Engineer: The target is a glutaredoxin family protein from Bacillales.

Target sequence: MENQKVEIYTTKTCPDCKAAKEFLSSHSISYIENDIEDDSKNMDNLIALTGKHIVPTIKFGDEVFIGFSINREKIESLLT

Starting binder: PNRLLKRILLEVLKHIRRFLREGSIDEREVRRVGNEFERWIKKNGADEELMDIFEFHHYQLPQYPRAKRKDAEEIVKMAENYVKKLENQ

Folding the sequences together gives this model.
Amino acid sequence: MENQKVEIYTTKTCPDCKAAKEFLSSHSISYIENDIEDDSKNMDNLIALTGKHIVPTIKFGDEVFIGFSINREKIESLLT
Amino acid sequence: PNRLLKRILLEVLKHIRRFLREGSIDEREVRRVGNEFERWIKKNGADEELMDIFEFHHYQLPQYPRAKRKDAEEIVKMAENYVKKLENQ
Repeated sequence: MENQKVEIYTTKTCPDCKAAKEFLSSHSISYIENDIEDDSKNMDNLIALTGKHIVPTIKFGDEVFIGFSINREKIESLLT
Repeated sequence: PNRLLKRILLEVLKHIRRFLREGSIDEREVRRVGNEFERWIKKNGADEELMDIFEFHHYQLPQYPRAKRKDAEEIVKMAENYVKKLENQ
């Protein structure tokens, strides 16, 4: 759990992305931010992961969540 | 719950058809309907097809310079079919 790698795929003007990052930070969770506007490789990796151009997408180890708000409760359950 | 879902899907279709016609969205209305759709899904659950429609409308369409016309056209067909299924119940 504590050593689980967390990655988030984002854009700069995405309100749900902001909410997701605030949530992760508020729980003291370190994460790697992959901004898909900054690097096309991040977009390629997102499509390889989900097949969908959707942000935020949050990867907790092997678990992938498309969207934060819709999955908030499931994500919270992983942290307990 | 099917009558409310049908109304939501008709509003979703209106937003996506506007995007296809004009390349623009009403951000406030897209957000409002998206939040209502999310609440409906949290209460009632959703199959994969309905989740694809929701994800496009709520998460992809607000990024509209990057929203793909091909994806929007596919979602319109899916949503139209979904509405027909609700009408036949």

Analyst: Every structure here is predicted, and every verdict on binding is computed from those structures rather than measured.

Engineer: Do the binder mutations E38F, Q60A and K77R make the association less stable?

Analyst: No, predicted stability is about the same, so the starting design remains the template, our best so far. On helix 2, F38 still rests against target S69 and I70 but cannot make glutamate's hydrogen bonds, and binder K42 loses its bond to the S69 backbone. On helix 3, A60 gives up most of the contact with target H53. Position 77 stays clear of the target.

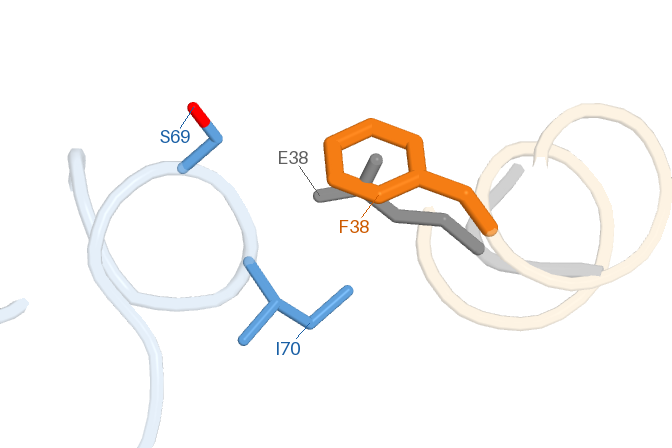
E38F beside target S69 and I70, with the old side chain gray, the new one orange and target residues blue. Throughout, dashed lines are the polar contacts of just the one model drawn; the description keeps to bonds found in a majority of the models.

Engineer: Do F54Y, E55K and Y59N, all on helix 3, hurt binding?

Analyst: No, predicted binding is essentially unchanged, and the template stays. Y54 keeps the contact with target I70. K55 trades a salt bridge with target K52 for packing and a backbone hydrogen bond at I66. N59 loses much of tyrosine's broad contact, but still bonds to target D16 and reaches the V55 backbone. Gains and losses may cancel.

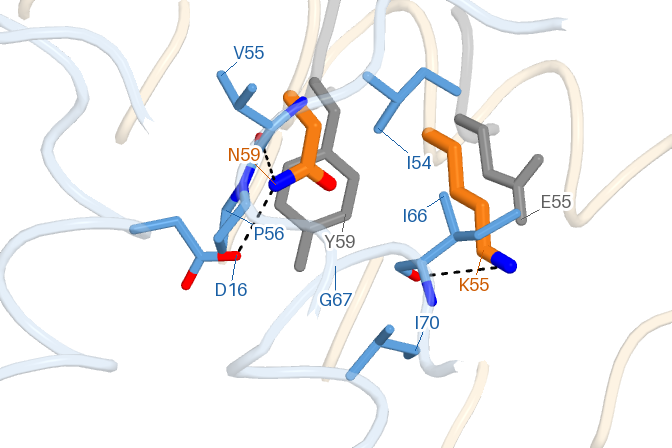
Y59N and E55K among target D16, I54, V55, I66 and I70.

Engineer: Would E38K, D52H, E55L and R66Q be a step backward?

Analyst: Yes, predicted binding worsens sharply, and the binder cannot be placed reliably. The mutations remove the salt bridges from binder D52 and E55 to target K52 and from binder R66 to target E37, and reverse the charge beside target S69. Losing so much polar pairing at once may be the cause.

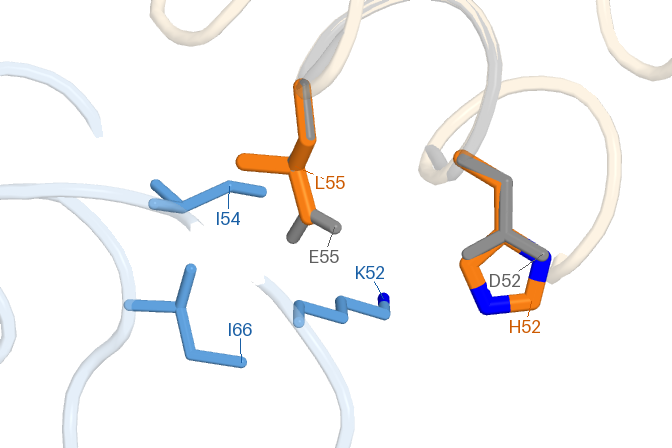
E55L and D52H, overlaid on the earlier design's pose, near target K52, I54 and I66.

Engineer: Were the binder to carry P1S, E55L and K68P, how would it fare against the template?

Analyst: It is predicted to bind better, and becomes the new template. L55 gives up the salt bridge with target K52 to lie against I66, a hydrophobic strand residue, while binder M51 gains contact with target I70. Loop positions 1 and 68 make no lasting contact before or after. The nonpolar packing plausibly helps, though proline could also stiffen its loop. E55L alone evidently does not explain the previous loss.

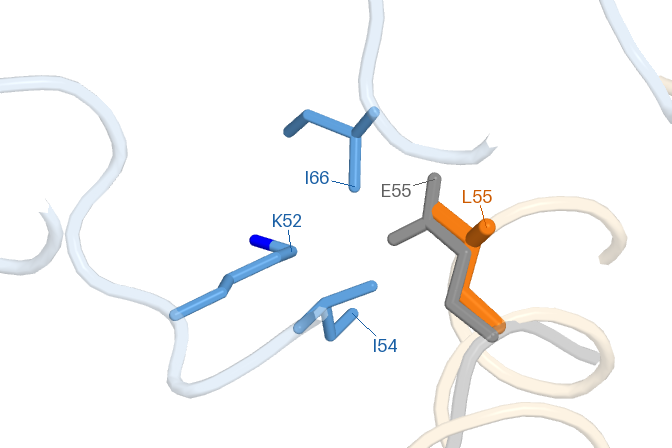
E55L near target K52, I54 and I66.

Engineer: Quick sanity check on L4I, P65H and L86V: gain, loss, or wash?

Analyst: A predicted wash, so none is kept. Position 4 on helix 1, position 65 in a loop and position 86 on helix 4 have no consistent target contact with either side chain.

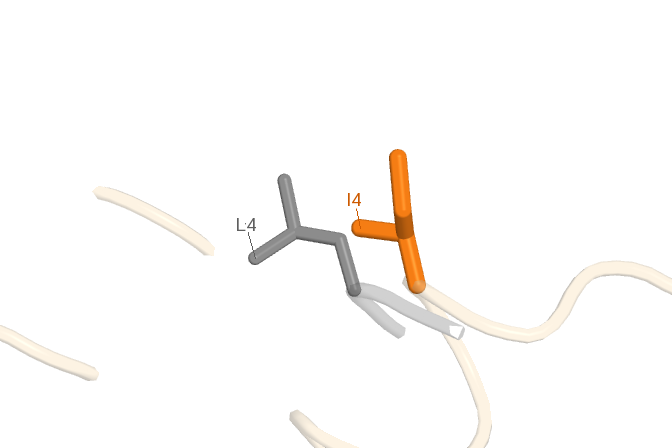
L4I, with no target residue near enough to draw.

Engineer: Do K42Q, L55K and Q60L make the association less stable?

Analyst: Yes, it is predicted to be much less stable, with no dependable binding geometry. Q42 lacks the charge that pairs with target E73, K55 replaces the leucine against I66, and L60 changes the contact with I54. Lysine at 55 was tolerated earlier in different company, so suspicion leans toward the other mutations.

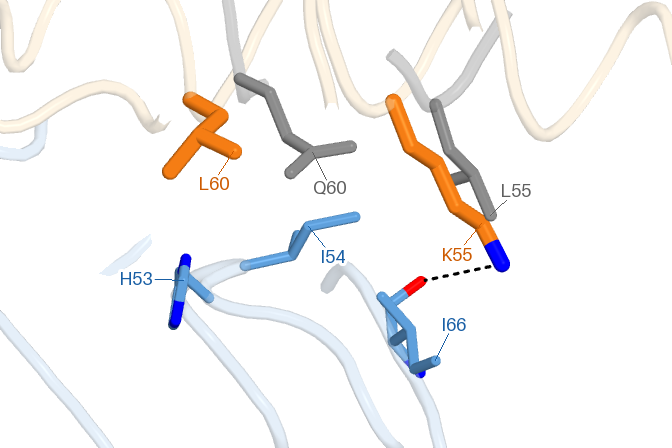
L55K and Q60L near target H53, I54 and I66.

Engineer: Do R31A, M51A and Y59H hurt binding?

Analyst: Yes, badly in the prediction, and the binder's placement becomes uncertain. R31 on helix 2 has no regular target partner, but binder M51 lies against target I70, and Y59 spans D16, I54 and G67. Shrinking both may leave that surface poorly covered.

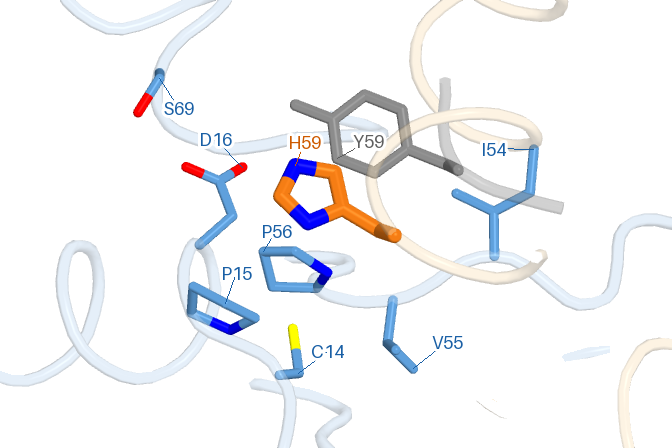
Y59H near target D16, I54, P56 and S69.

Engineer: Would I41M, K42E, F54L and L55T be a step backward?

Analyst: Yes, a large predicted one, leaving no credible complex. In the template, binder I41, K42 and F54 gather around target I70, and L55 meets I66. This reshapes that hydrophobic cluster and puts a negative charge where lysine pairs with target E73, so repulsion may add to poorer packing.

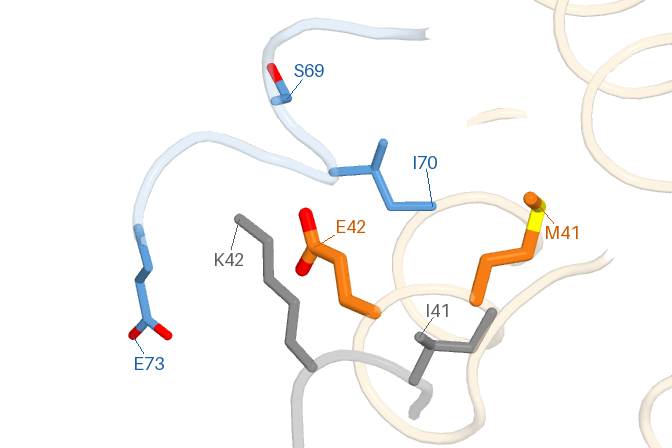
K42E and I41M beside target S69, I70 and E73.

Engineer: How would a binder carrying R31E, I41R, L55Q and Q60N compare with the template?

Analyst: Likely far worse, as the prediction finds no clear fit. R41 and Q55 bring charged or polar groups to the places facing target I70 and I66, which is probably costly. N60 shortens the side chain against target I54, and position 31 has no contact to lose.

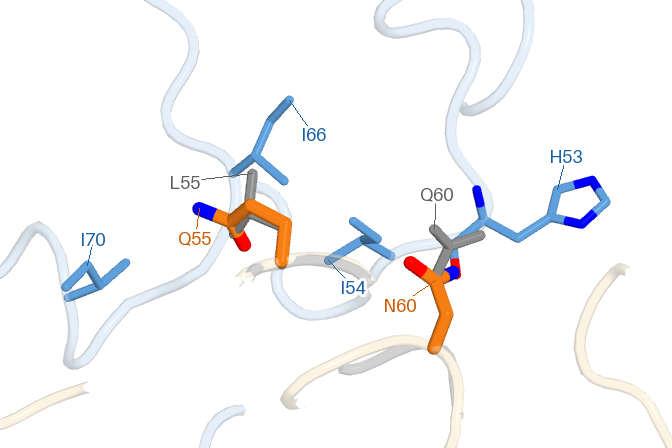
L55Q and Q60N, overlaid on the earlier design's pose, near target H53, I54, I66 and I70.

Engineer: E38D, Y59H, Q60V and Q63G: gain, loss, or wash?

Analyst: A heavy predicted loss, with the docking unresolved. Aspartate may fall short of glutamate's hydrogen bonds to target S69 and I70, and H59 again replaces the tyrosine at D16. Valine suits a helix poorly, and glycine may loosen a loop that only grazes target H53 and V55. Their effects cannot be separated.

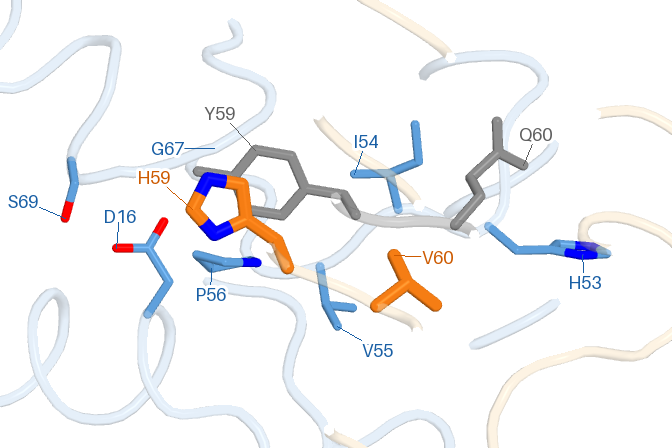
Y59H and Q60V near target D16, H53, I54 and G67.

Engineer: Do M51L, L55I and Q60E make the association less stable?

Analyst: Yes, far less stable by prediction, with no trustworthy arrangement. L51 and I55 remain hydrophobic but change the shapes offered to target I70 and I66, while E60 adds a charge beside I54. Either shape or charge could matter, and the contacts do not say which.

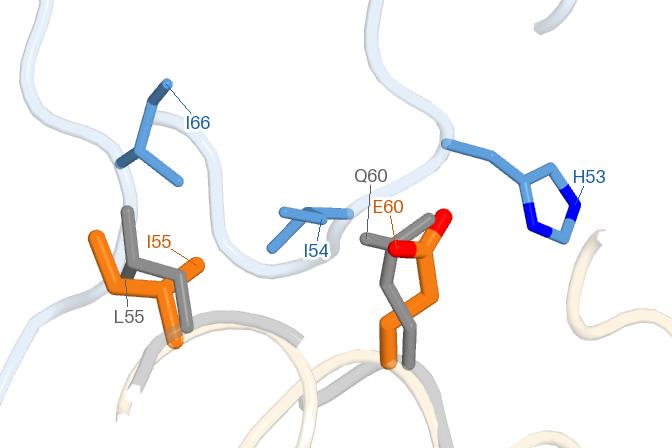
Q60E and L55I near target H53, I54 and I66.

Engineer: Do R31W, K42E, L55F and Q60F hurt binding?

Analyst: Yes, predicted binding falls steeply, and the binder finds no definite seat. E42 again reverses the charge facing target E73. The rings at 55 and 60 may crowd target I66 and I54, while W31 sits at a position without steady contact.

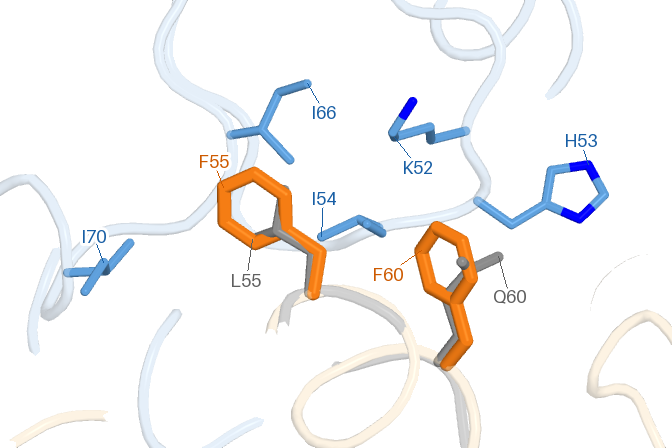
L55F and Q60F, overlaid on the earlier design's pose, near target K52, H53, I54 and I66.

Engineer: Would E38D, K42A, Y59F and Q60Y be a step backward?

Analyst: Yes, predicted binding is much worse, and the orientation is in doubt. D38 and A42 shorten the side chains holding target S69, I70 and E73. F59 lacks the hydroxyl for bonding to D16, and Y60 adds bulk at I54. The combined loss of polar contacts is a plausible cause.

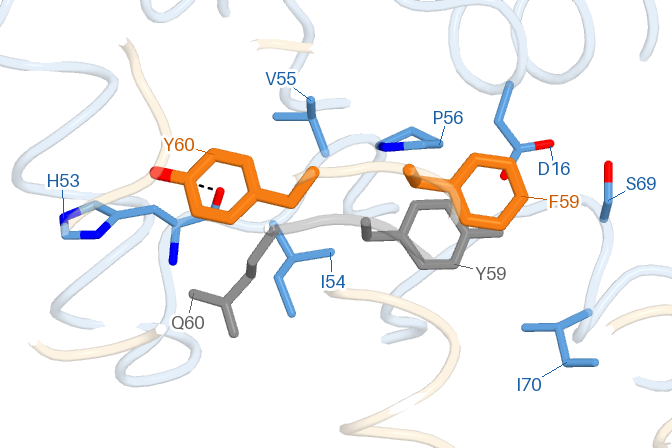
Y59F and Q60Y near target D16, H53, I54 and S69.

Engineer: How would the binder fare with M51L, L55T and Y59W?

Analyst: Far below the template in the prediction, without a convincing bound position. L51 alters the contact with target I70, T55 offers I66 less nonpolar surface, and tryptophan may be too large for tyrosine's place among D16, I54 and G67.

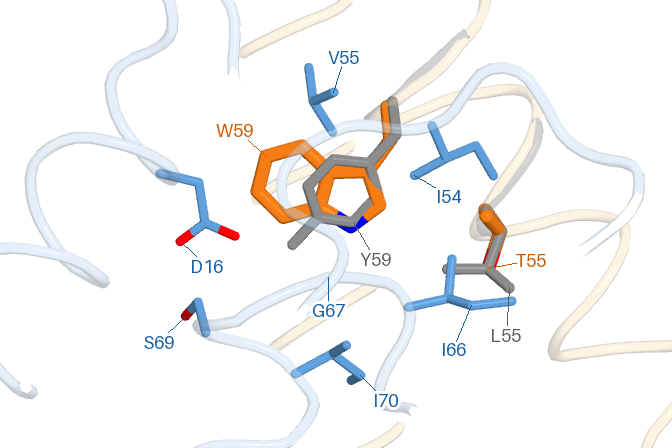
Y59W and L55T, overlaid on the earlier design's pose, near target D16, I54, I66 and G67.

Engineer: And N2L, Q60A, P65H and R66L: gain, loss, or wash?

Analyst: A large predicted gain, making this the new template. Loop positions 65 and 66 have no firm contact in the outgoing template. Now H65 hydrogen-bonds to target E37, and L66 nestles against I36 and E37. A60 only brushes target H53 and I54, and L2 stays out of contact.

Elsewhere, binder L55 adds packing on target K52, M51 leaves I70, and Y59 swaps its hydrogen bond with D16 for bonds to S69 and the I70 backbone. Q60A and P65H each appeared in a neutral trial, so L66 or the combination may be what anchors the loop.

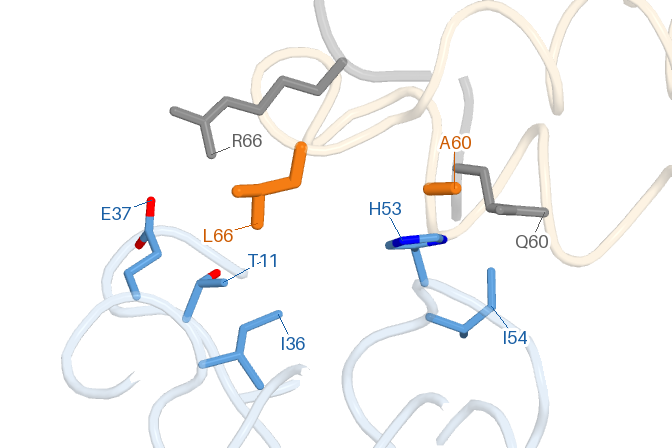
R66L and Q60A near target I36, E37, H53 and I54.

Engineer: Do K42R, F54Y, F56M and D71Q make the association less stable?

Analyst: Yes, predicted stability drops greatly. R42 keeps the links to target E73 and the S69 backbone but no longer packs on I70, while Y54 still does. M56 loses a faint contact with target I54, and Q71 on helix 4 skims G51 and H53. Binder Y59 pulls away from target I70 and bonds to D16 again. A looser hold on I70 may explain the drop.

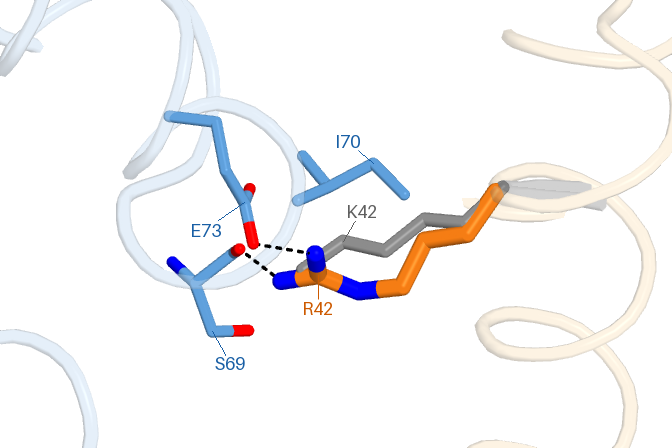
K42R beside target S69, I70 and E73.

Engineer: Do E38T, F56M and L66S hurt binding?

Analyst: Yes, severely in the prediction, and no reliable complex emerges. T38 shortens the side chain bonding to target S69 and I70, while S66 removes the leucine against I36 and E37. Both ends of the interface may weaken together. F56 has little target contact to lose.

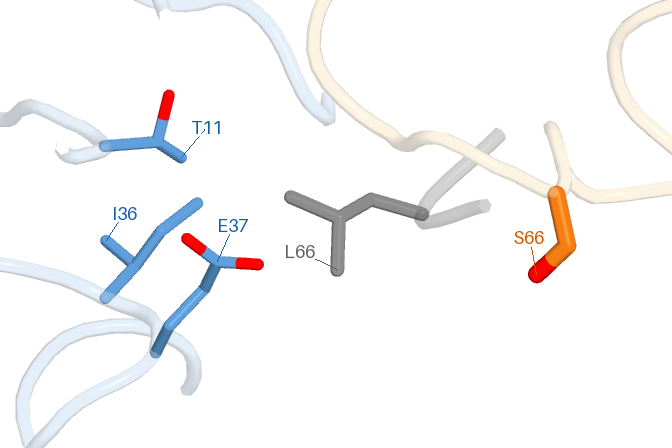
L66S, overlaid on the earlier design's pose, near target T11, I36 and E37.

Engineer: Would A60H, Q63L and H65K be a step backward?

Analyst: Yes, a big one by prediction. H60 gains contact with target H53, but L63 loses glutamine's hydrogen bond to T11 and its packing on C14. K65 fails to engage target E37 despite the opposite charge. Binder Y59 also loses its bond to S69 and its packing on I70, bonding to D16 instead. The loop seems to need well-placed hydrogen bonds.

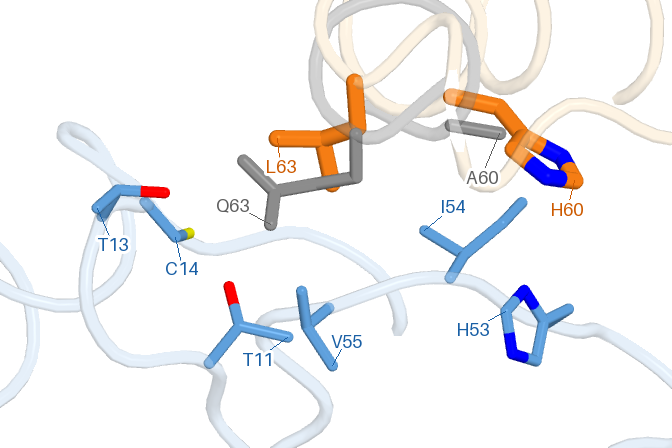
Q63L and A60H near target T11, C14, H53 and V55.

Engineer: Were the binder to carry D52P, A60M, H65R and L66K, how would it fare?

Analyst: It is expected to bind far worse, with no assured placement. P52 removes the salt bridge to target K52 and may distort helix 3, and M60 adds bulk near H53 and I54. R65 and K66 offer positive charge to target E37, but displace the histidine bond and the leucine packing at I36.

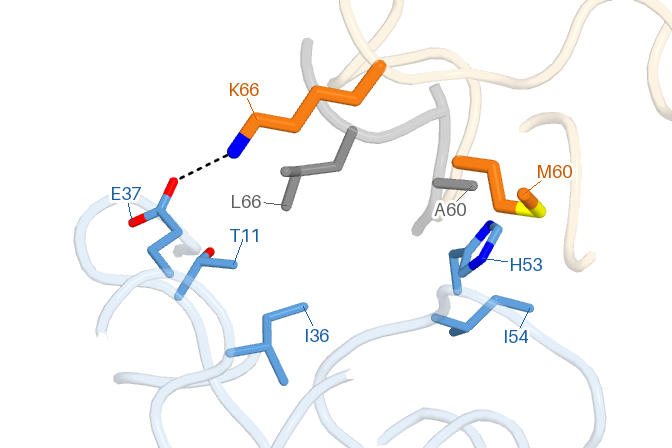
L66K and A60M near target I36, E37, H53 and I54.

Engineer: Which design is best overall?

Analyst: The one from trial 15, carrying P1S, N2L, E55L, Q60A, P65H, R66L and K68P. It is predicted to bind far better than the start, with a confidently modelled interface.

Final binder: SLRLLKRILLEVLKHIRRFLREGSIDEREVRRVGNEFERWIKKNGADEELMDIFLFHHYALPQYHLAPRKDAEEIVKMAENYVKKLENQ

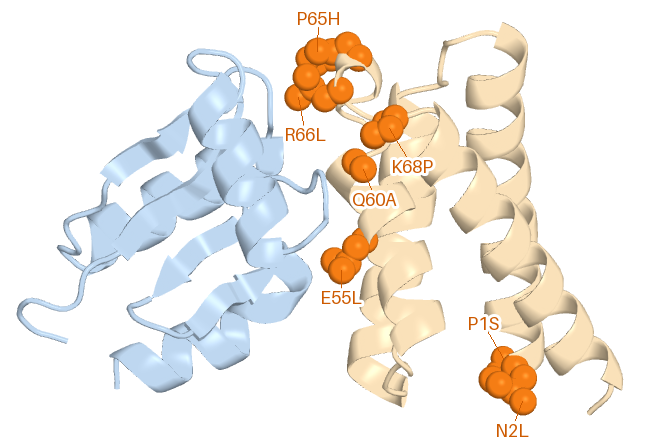
The final complex, with the target pale blue, the binder pale orange and side chains changed from the start as orange spheres.

Engineer: What does this target want from a binder?

Analyst: The predictions favor nonpolar cover edged with well-placed polar contacts. Binder I41, F54 and Y59 surround target I70, and leucines at 55 and 66 meet target I66 and I36. Binder E38 and Y59 hydrogen-bond to target S69 and the I70 backbone, while K42 and D52 pair with target E73 and K52. In the loop, binder Q63 and H65 bond to target T11 and E37, and P68 rests on H53. Position 60 can stay small.

They disfavor removing the positive charge at 42, putting a charge at 41, adding bulk at 60, or stripping the loop's hydrogen bonds and leucine. Mutations always came in groups, and F38, K55 and N59 were tolerated in neutral trials, so these preferences are inferences about combinations rather than rules for single residues.